# Swapping residues in an antibody against a FAD-binding domain-containing protein

The target is a FAD-binding domain-containing protein from Actinomycetes: MITGLDVRYPAGDHPLAGRRVPDATLKTAHGATRVHELLHAARPVLLNLSGNTEVTAAGWTDRVDVVEARSEHDYWPVPVVGEVDAPAALLIRPDGHVAWVADADVPPDVPALRTALSTWFGPAKTVTP

The starting antibody Fv, numbered sequentially along each chain: VH: QVQLQQSGPELVKPGVSVKISCKASGYNSIFSKMYWVKQRPGQGLEWIGWIYFDDGKTKYNEKFKGKATLTADTSSSTASMQLSSLTSEDSAVYFCARGLNKSLYYWGQGTSVTVSS VL: DIVLTQSPASLAVSLGQRATISCRASESLQRYSNIPLNWYQQKPGQPPKLLIYRGSNLASGIPARFSGSGSRTDFTLTINPVEADDVATYYCQQYKRLPRTFGSGTKLEIK

The two are predicted to dock like this:
């Protein structure tokens, strides 16, 4: 496990990038929950809100909790910025800050996701198709 | 990669109902939704509604309430739309589409419905 | 309903020139930092194809000669330079309020 790096890098121009994730209401296969409930284990969370299979942590599943859900609301409140579209996916650090976000309107930037995963959690374990 | 395959063209008489299907191939999460769009020749595009696969929750354009009924079957990754009491106004191409929230990136090929008088 | 008025209804442009398509909304489409307006291209016999989302963002796989601009009630799709492959009908679409509505369309032809 790679720990202890104080790495600052751009998470992109999305209003959620680099911010503490809002405590949005979610529906999972196990019932309703809130984003901050997912962080109680102090592990990184890859939250997939779109069902897009390209949003994956293959090679990091030993280190990252992958959660499938949908947002209860179409808009998320973001302090100072106001309401933004609920994202398609988020990589959330154990401290609750957004390291990567997929915009709700387009296919996700998978290379950027893999970069964020490797930056925070080290290289992928090899995954052969 | 998501692909949407719609059922074939329909030629029907006024007053009957028709059911159009849309099957998602590849991965189809229970938390996804399917949008439906109507296009009449020369009249552009109209949003009909959407349906979630996980619980069947729907939202309709008020113009289509009573006309369109949306259903979804998670196990087969298939969404369906039933159009009831068909008239010539219902002759159109109907699209299923999937995208995230508000932008429709993935589209079916369209299903032509012709209501002959 | 939010009405989207596109102009012109049809447009003929020479290859290599600039095409400009306007979309005017019956109310402001501003929502904080979001502009809830998309542009679609549709060729005959094909489904619509997403070109631009949130007013100005280029969708995946769309060439950079397409661009979107504008704010509030006045929006523009620009194609520069126009190529033969761009013959299609173009639609704006809003999602600020339900029902989601589309513009009436602008048909682009090569002259």
């Amino acid at each position: 496990m790679i720990t202890g790096l104080d790495v600052r890098y751009p998470a992109g121009d999305h209003p959620l990038a680099g911010r503490r994730v809002p405590d949005a209401t979610l529906k999972t296969a196990h019932g309703a929950t809130r984003v901050h409930e997912l962080l109680h284990a102090a592990r990184p969370v890859l939250l997939n809100l779109s069902g897009n299979t390209e949003v994956t942590a293959a090679g990091w599943t030993d280190r990252v909790d992958v959660v499938e859900a949908r947002s209860e609301h179409d808009y998320w409140p973001v302090p100072v910025v106001g309401e933004v579209d609920a994202p398609a996916a988020l990589l959330i650090r154990p401290d609750g800050h957004v390291a990567w976000v997929a915009d709700a309107d387009v296919p996700p930037d998978v290379p950027a996701l893999r970069t964020a995963l490797s930056t925070w959690f080290g290289p992928a374990k090899t995954v052969t198709p | 990669q998501v692909q949407l395959q719609q059922s074939g063209p329909e030629l029907v008489k006024p007053g009957v109902s028709v059911k159009i299907s849309c099957k998602a191939s590849g991965y189809n999460s229970i938390f996804s939704k399917m949008y439906w769009v109507k296009q009449r020749p020369g009249q552009g595009l109209e949003w009909i509604g959407w349906i979630y696969f996980d619980d069947g929750k729907t939202k309709y354009n008020e113009k289509f309430k009573g006309k369109a009924t949306l259903t979804a079957d998670t196990s087969s990754s298939t969404a369906s739309m039933q159009l009831s009491s068909l008239t010539s106004e219902d002759s159109a191409v109907y699209f299923c589409a999937r995208g995230l929230n508000k932008s429709l990136y993935y589209w079916g090929q369209g299903t032509s419905v012709t209501v002959s008088s | 309903d939010i009405v989207l008025t596109q102009s012109p209804a049809s447009l003929a442009v020479s290859l290599g020139q600039r095409a400009t398509i306007s979309c005017r909304a019956s109310e402001s489409l501003q929502r904080y930092s979001n502009i809830p307006l998309n542009w679609y291209q549709q060729k005959p016999g094909q489904p619509p194809k997403l070109l631009i989302y949130r007013g100005s963002n280029l969708a995946s796989g769309i060439p950079a000669r397409f661009s979107g601009s504008g704010s509030r009630t006045d929006f523009t799709l620009t194609i520069n330079p126009v190529e033969a492959d761009d013959v299609a009908t173009y639609y704006c679409q809003q999602y600020k309020r339900l029902p989601r509505t589309f513009g009436s369309g602008t048909k682009l032809e090569i002259k």

All structures and outcomes here are computed predictions, not laboratory measurements.

## Trial 1

Heavy-chain S to Y at position 29 and D to P at 55, with light-chain Y to I at 53, make a far poorer predicted binder. The model cannot place this variant reliably, so its contacts are unknown. The original residues touch target G51, pair with target K27 and R70, and rest against target V106, respectively. Disturbing any of these could matter.

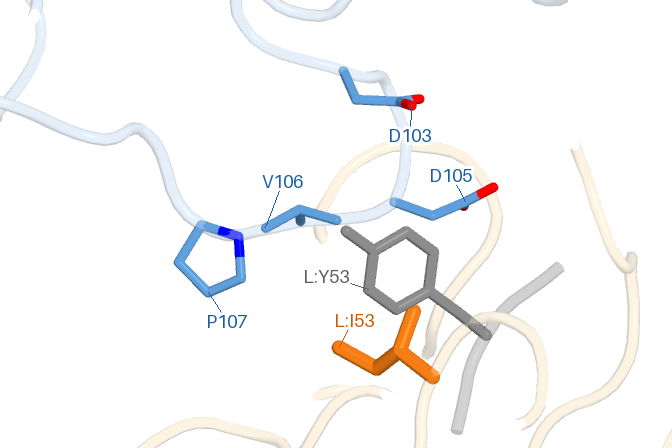
Light-chain Y to I at position 53 near target D105 and V106, with the old side chain gray, the new one orange and target residues blue. The close-ups each come from a single predicted structure, whose polar contacts are dashed; the text goes by what most predictions agree on, which may be fewer bonds.

## Trial 2

The swaps are heavy-chain L to E at position 100 and Y to T at 105, plus light-chain Y to F at 32. By the model, the result is less likely to bind.

Heavy-chain E100 sits against target S50, A88 and A104, none of which can offset its charge, a plausible cost. Heavy-chain T105 still touches target P107, while light-chain F32 keeps target E83 but loses G82. Heavy-chain N101 also loses its hydrogen bond to the target backbone.

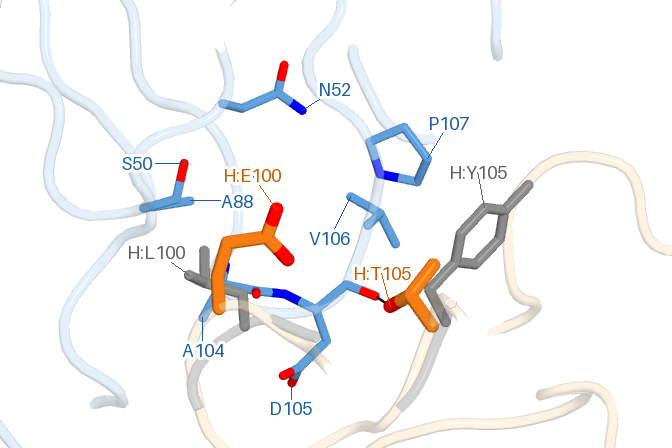
Heavy-chain L to E at position 100 and Y to T at 105, with target S50, A88, A104 and P107.

## Trial 3

Heavy-chain I to T at position 30 and K to E at 57 join light-chain S to I at 33. This gives a better predicted binder, which becomes the working design.

Heavy-chain E57 forms a salt bridge with target R70, where lysine had no lasting contact. Light-chain I33 settles onto target P15, V81 and V84, a nonpolar patch that serine only grazed. Either could explain the gain. Heavy-chain position 30 stays off the target, and elsewhere heavy-chain K33 gains a salt bridge to target D74.

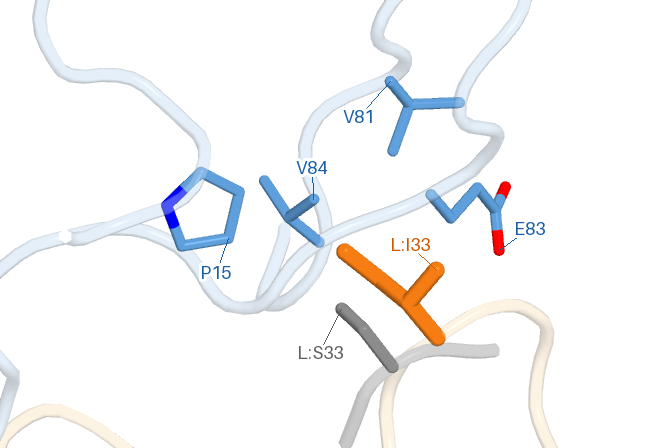
Light-chain S to I at position 33, with target P15, V81 and V84.

## Trial 4

With heavy-chain K to R at position 102 and light-chain R to H at 31, the design is about as likely to bind, by the model. Neither swap is kept.

Heavy-chain R102 preserves the salt bridge to target D74 and adds contact with Y75. Light-chain H31 still leans on target Y75, trading a salt bridge to E83 for a hydrogen bond. Both keep their old partners, which fits the even result.

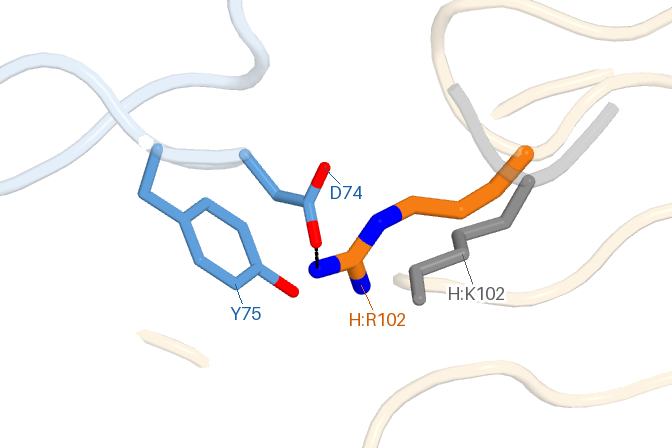
Heavy-chain K to R at position 102, beside target D74 and Y75.

## Trial 5

Swapping heavy-chain G to A at position 26, Y to R at 27 and Y to H at 105 yields a much poorer predicted binder.

Positions 26 and 27 lose their light contact around target T53, and neighboring heavy-chain N28 loses its backbone hydrogen bond to target G51. Heavy-chain H105 leaves target V106 and P107 for D105. The damage may come from unsettling CDR-H1, the first heavy-chain loop, or from giving up that nonpolar contact.

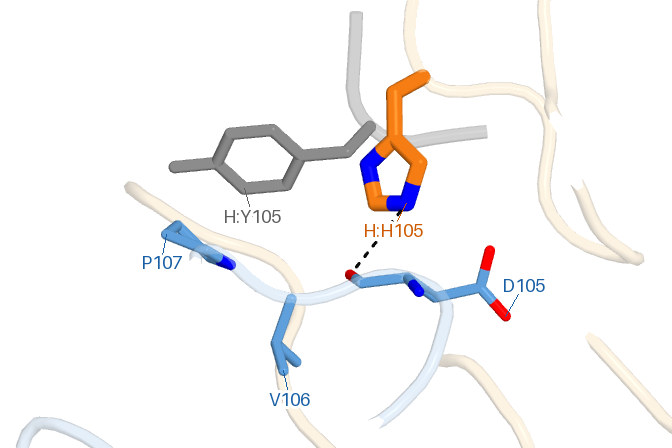
Heavy-chain Y to H at position 105, with target D105, V106 and P107.

## Trial 6

Heavy-chain N to D at position 28 comes with light-chain R to I at 31 and Y to E at 53. The model finds this combination far less likely to bind.

No dependable structure emerges, leaving only the old contacts as clues. Light-chain I31 cannot replace arginine's salt bridge to target E83, and light-chain E53 would put an acid where tyrosine hydrogen-bonds to target D103. Heavy-chain D28 adds charge at the contact with target G51.

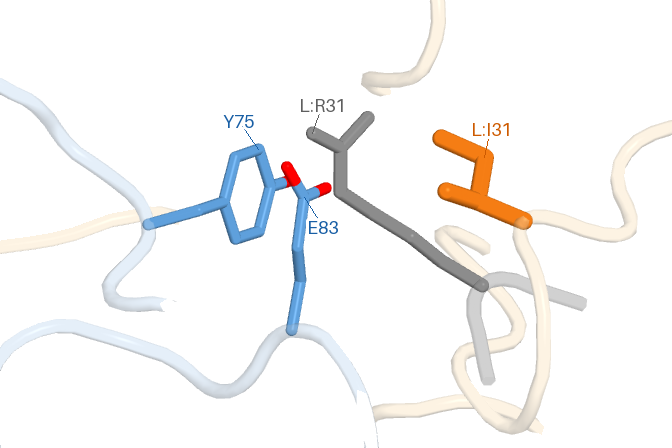
Light-chain R to I at position 31, with target Y75 and E83.

## Trial 7

Heavy-chain Y to D at position 52 and S to W at 103 produce a far poorer predicted binder.

Locally, both look attractive: D52 forms a salt bridge with target R70, where tyrosine had rested, and W103 covers target D85 and A104. But heavy-chain F31 slips off target T28 and A29, while heavy-chain K33 loses target D74 and ends up near the like-charged R70. These wider losses may outweigh the new contacts.

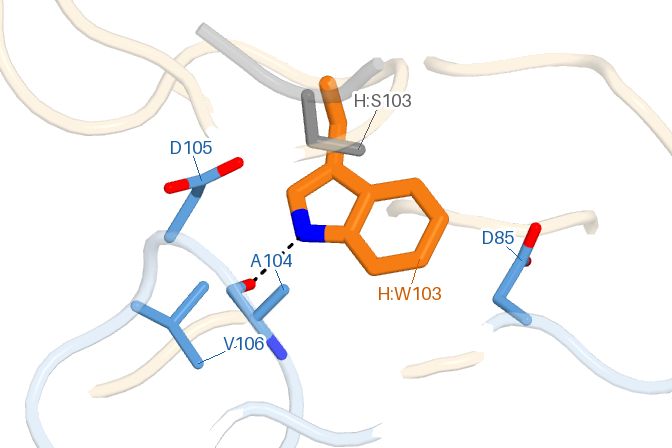
Heavy-chain S to W at position 103, among target D85, A104 and D105.

## Trial 8

Next come heavy-chain F to M at position 31 and Y to W at 52, with light-chain Y to R at 95. The design is much less likely to bind, by the model.

Heavy-chain M31 keeps target E68, A69 and R70 but misses T28 and A29, suggesting that a flat ring fills this site better. Heavy-chain W52 still meets target R70. Light-chain R95 replaces a hydrogen bond to target D85 with salt bridges to D85 and D105, yet heavy-chain R98 and L100 lose hydrogen bonds to the target.

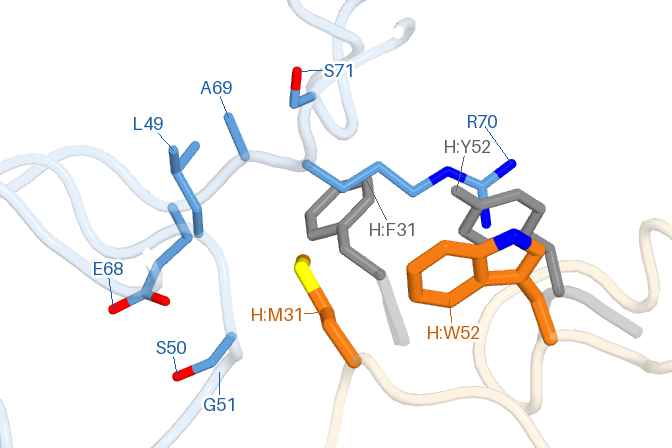
Heavy-chain F to M at position 31 and Y to W at 52, near target E68, A69 and R70.

## Trial 9

Heavy-chain D to Y at position 55 and S to K at 103, together with light-chain I to E at 33, leave a far poorer predicted binder.

The antibody shifts on the target. Heavy-chain Y55 touches target K27 but cannot keep the salt bridges to K27 and R70, and heavy-chain E57 loses R70 too. Light-chain E33 abandons the nonpolar patch, a poor home for a charge. Heavy-chain K103 pairs with target D85, apparently too little compensation.

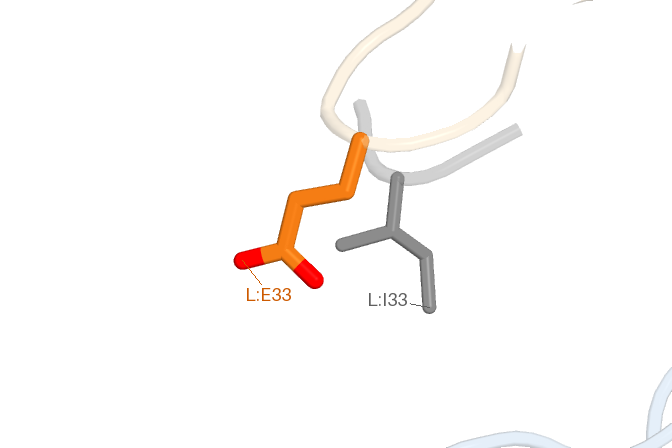
Light-chain I to E at position 33, with the old binder overlaid on the new pose and no target residue near enough to draw.

## Trial 10

Pairing heavy-chain S to Q at position 32 with light-chain R to H at 31 makes the antibody more likely to bind, by the model. Both enter the working design.

Serine had no stable contact, but the longer heavy-chain Q32 hydrogen-bonds to the backbone of target L49 and lies against S50 and G51. Light-chain H31 behaves as in trial 4, where the outcome was level. That hints at glutamine as the contributor, though it is not tested alone.

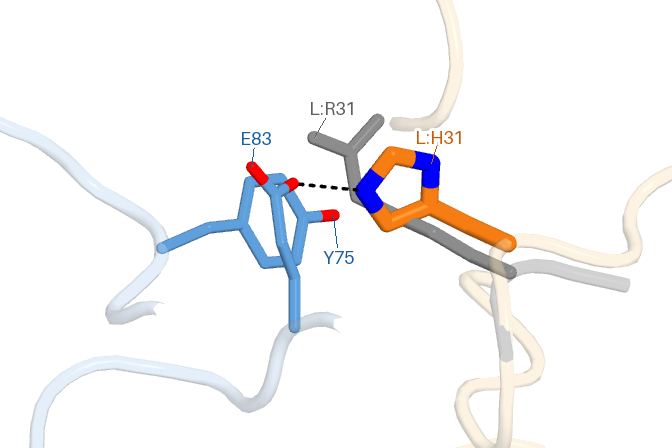
Light-chain R to H at position 31, beside target Y75 and E83.

## Trial 11

The swaps are heavy-chain N to R at position 28 and Y to I at 52, plus light-chain Y to I at 53. A much poorer predicted binder results.

Heavy-chain R28 keeps the backbone bond to target G51 and adds a salt bridge to E68, but heavy-chain F31 loses E68. Although heavy-chain I52 still touches target R70, nearby heavy-chain D54 loses its salt bridges to K27 and R70. Light-chain I53 no longer reaches target V106. The new charge pair seems a poor trade for these losses.

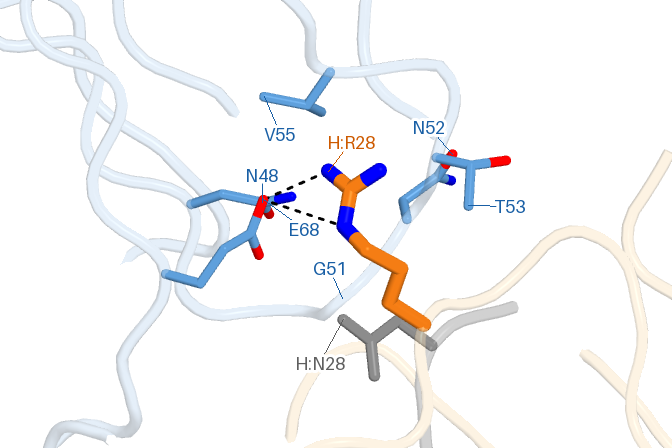
Heavy-chain N to R at position 28, with target G51, T53 and E68.

## Trial 12

In CDR-H3, heavy-chain G to A at position 99, N to G at 101 and K to R at 102 give a better predicted binder. All are carried into the working design.

G101 forms a backbone-to-backbone hydrogen bond with target A104, which asparagine only touched. R102 keeps target D74, adds a salt bridge to D85 and hydrogen-bonds to Y75 and D105. A99 makes no lasting contact. Arginine reached less far in trial 4, so its new neighbors may be reshaping the loop.

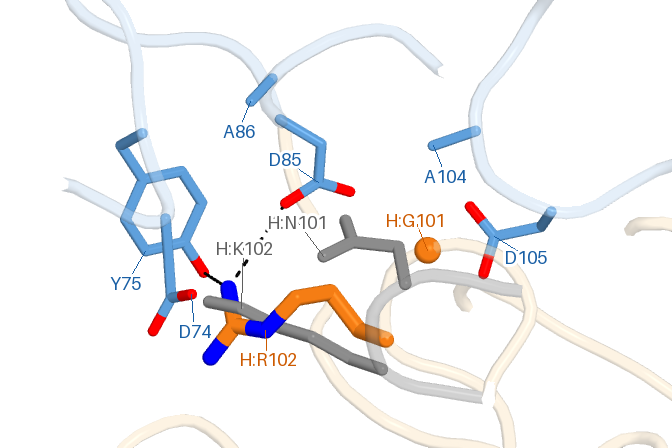
Heavy-chain K to R at position 102 and N to G at 101, with target D74, Y75, D85 and A104.

## Trial 13

Heavy-chain R to K at position 102 and light-chain N to L at 34 make an equally good predicted binder, more or less. The working design stays unchanged.

Heavy-chain K102 holds only target D74. Light-chain L34 still touches target Y75, exchanging a hydrogen bond to the E83 backbone for contact with V84. Unless leucine masks a loss, arginine's extra bonds seem dispensable, and the positive charge beside D74 may be what counts.

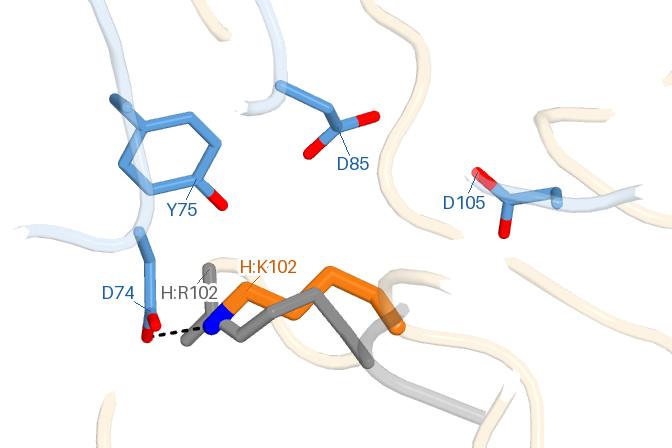
Heavy-chain R to K at position 102, with target D74, Y75 and D85.

## Trial 14

With heavy-chain Q to F at position 32, R to S at 102 and S to Y at 103, the model rates the design far less likely to bind.

F32 and S102 both fall out of contact, giving up the bond to target L49 and the salt bridges to D74 and D85. Y103 hydrogen-bonds to target D85 in place of D105, while heavy-chain G101 loses its bond to target A104. Losing anchors in separate loops could account for the drop.

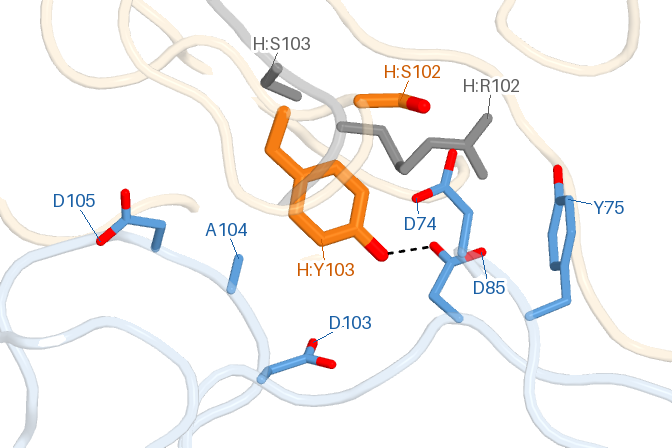
Heavy-chain S to Y at position 103 and R to S at 102, near target D74, D85 and D105.

## Trial 15

Heavy-chain Q to N at position 32 and R to P at 102 accompany light-chain Y to L at 32. This is a far poorer predicted binder.

The shorter heavy-chain N32 bonds to the backbone of target S50 instead of L49. Heavy-chain P102 touches target D85 but offers no charge to D74, probably a substantial cost. Light-chain L32 loses target G82, and light-chain N34 loses its bond to target E83.

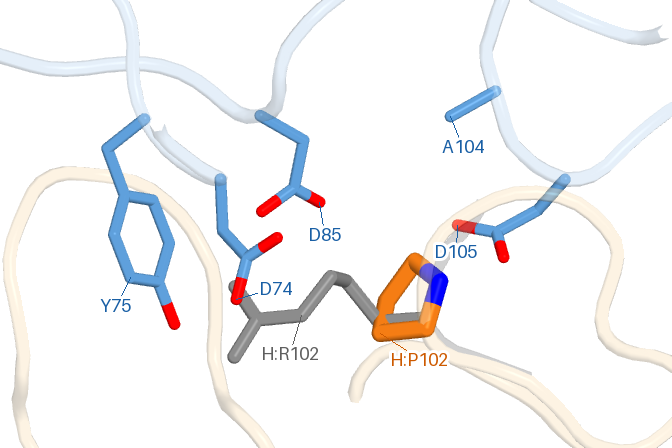
Heavy-chain R to P at position 102, with target D74, Y75 and D85.

## Trial 16

Heavy-chain E to D at position 57 and R to E at 98 make the design less likely to bind, by the model.

D57 keeps the charge but seems too short to reach target R70. E98 cannot donate arginine's hydrogen bond to the backbone of target S50. Heavy-chain K33 also loses its salt bridge to target D74.

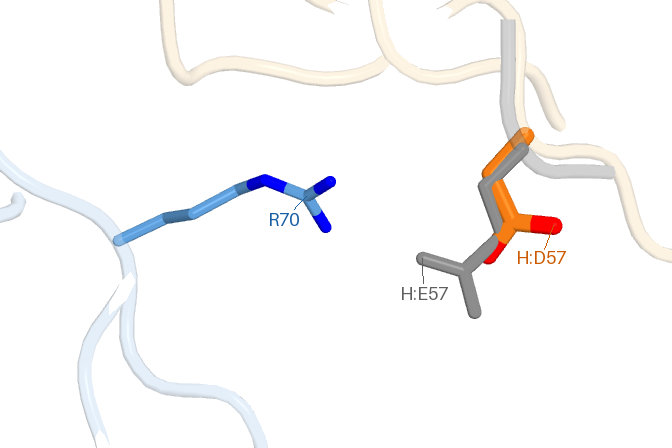
Heavy-chain E to D at position 57, beside target R70.

## What this target wants

The best design comes from trial 12 and is a far better predicted binder than the start, with a confidently modelled interface. It carries heavy-chain T30, Q32, E57, A99, G101 and R102, plus light-chain H31 and I33.

Its sequence: VH: QVQLQQSGPELVKPGVSVKISCKASGYNSTFQKMYWVKQRPGQGLEWIGWIYFDDGETKYNEKFKGKATLTADTSSSTASMQLSSLTSEDSAVYFCARALGRSLYYWGQGTSVTVSS VL: DIVLTQSPASLAVSLGQRATISCRASESLQHYINIPLNWYQQKPGQPPKLLIYRGSNLASGIPARFSGSGSRTDFTLTINPVEADDVATYYCQQYKRLPRTFGSGTKLEIK

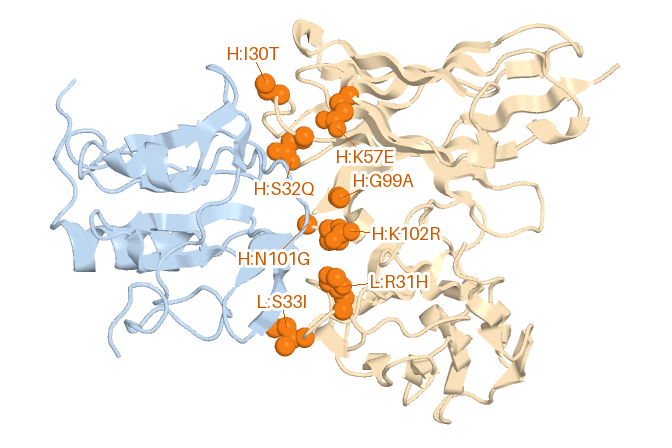
The final complex, with the target pale blue, the binder pale orange and the changed side chains as orange spheres.

Because the swaps come in groups, individual preferences are inferences. The predictions favor matching charge locally. Target K27 and R70 suit the acids at heavy-chain 54 and 55, with glutamate at 57 also reaching R70. Target D74, D85, D103 and D105 suit positive partners: heavy-chain K33, arginine or lysine at heavy-chain 102, and light-chain R54.

They also favor hydrogen bonds to the target backbone around L49 to G51, from heavy-chain N28, Q32 and R98, and at A104, from heavy-chain G101. Aromatic rings fit at heavy-chain 31 and 52 near target R70, and at light-chain 32 and 53 near target E83 and V106. Nonpolar side chains suit light-chain 33, against target V81, and heavy-chain 100, against target V106 and P107.

The modelled results argue against acids at those nonpolar positions, an uncharged residue at heavy-chain 102 and a large replacement for heavy-chain S103. They also caution against replacing heavy-chain D55 or Y52, or light-chain Y53, and against adding a salt bridge at the expense of established contacts.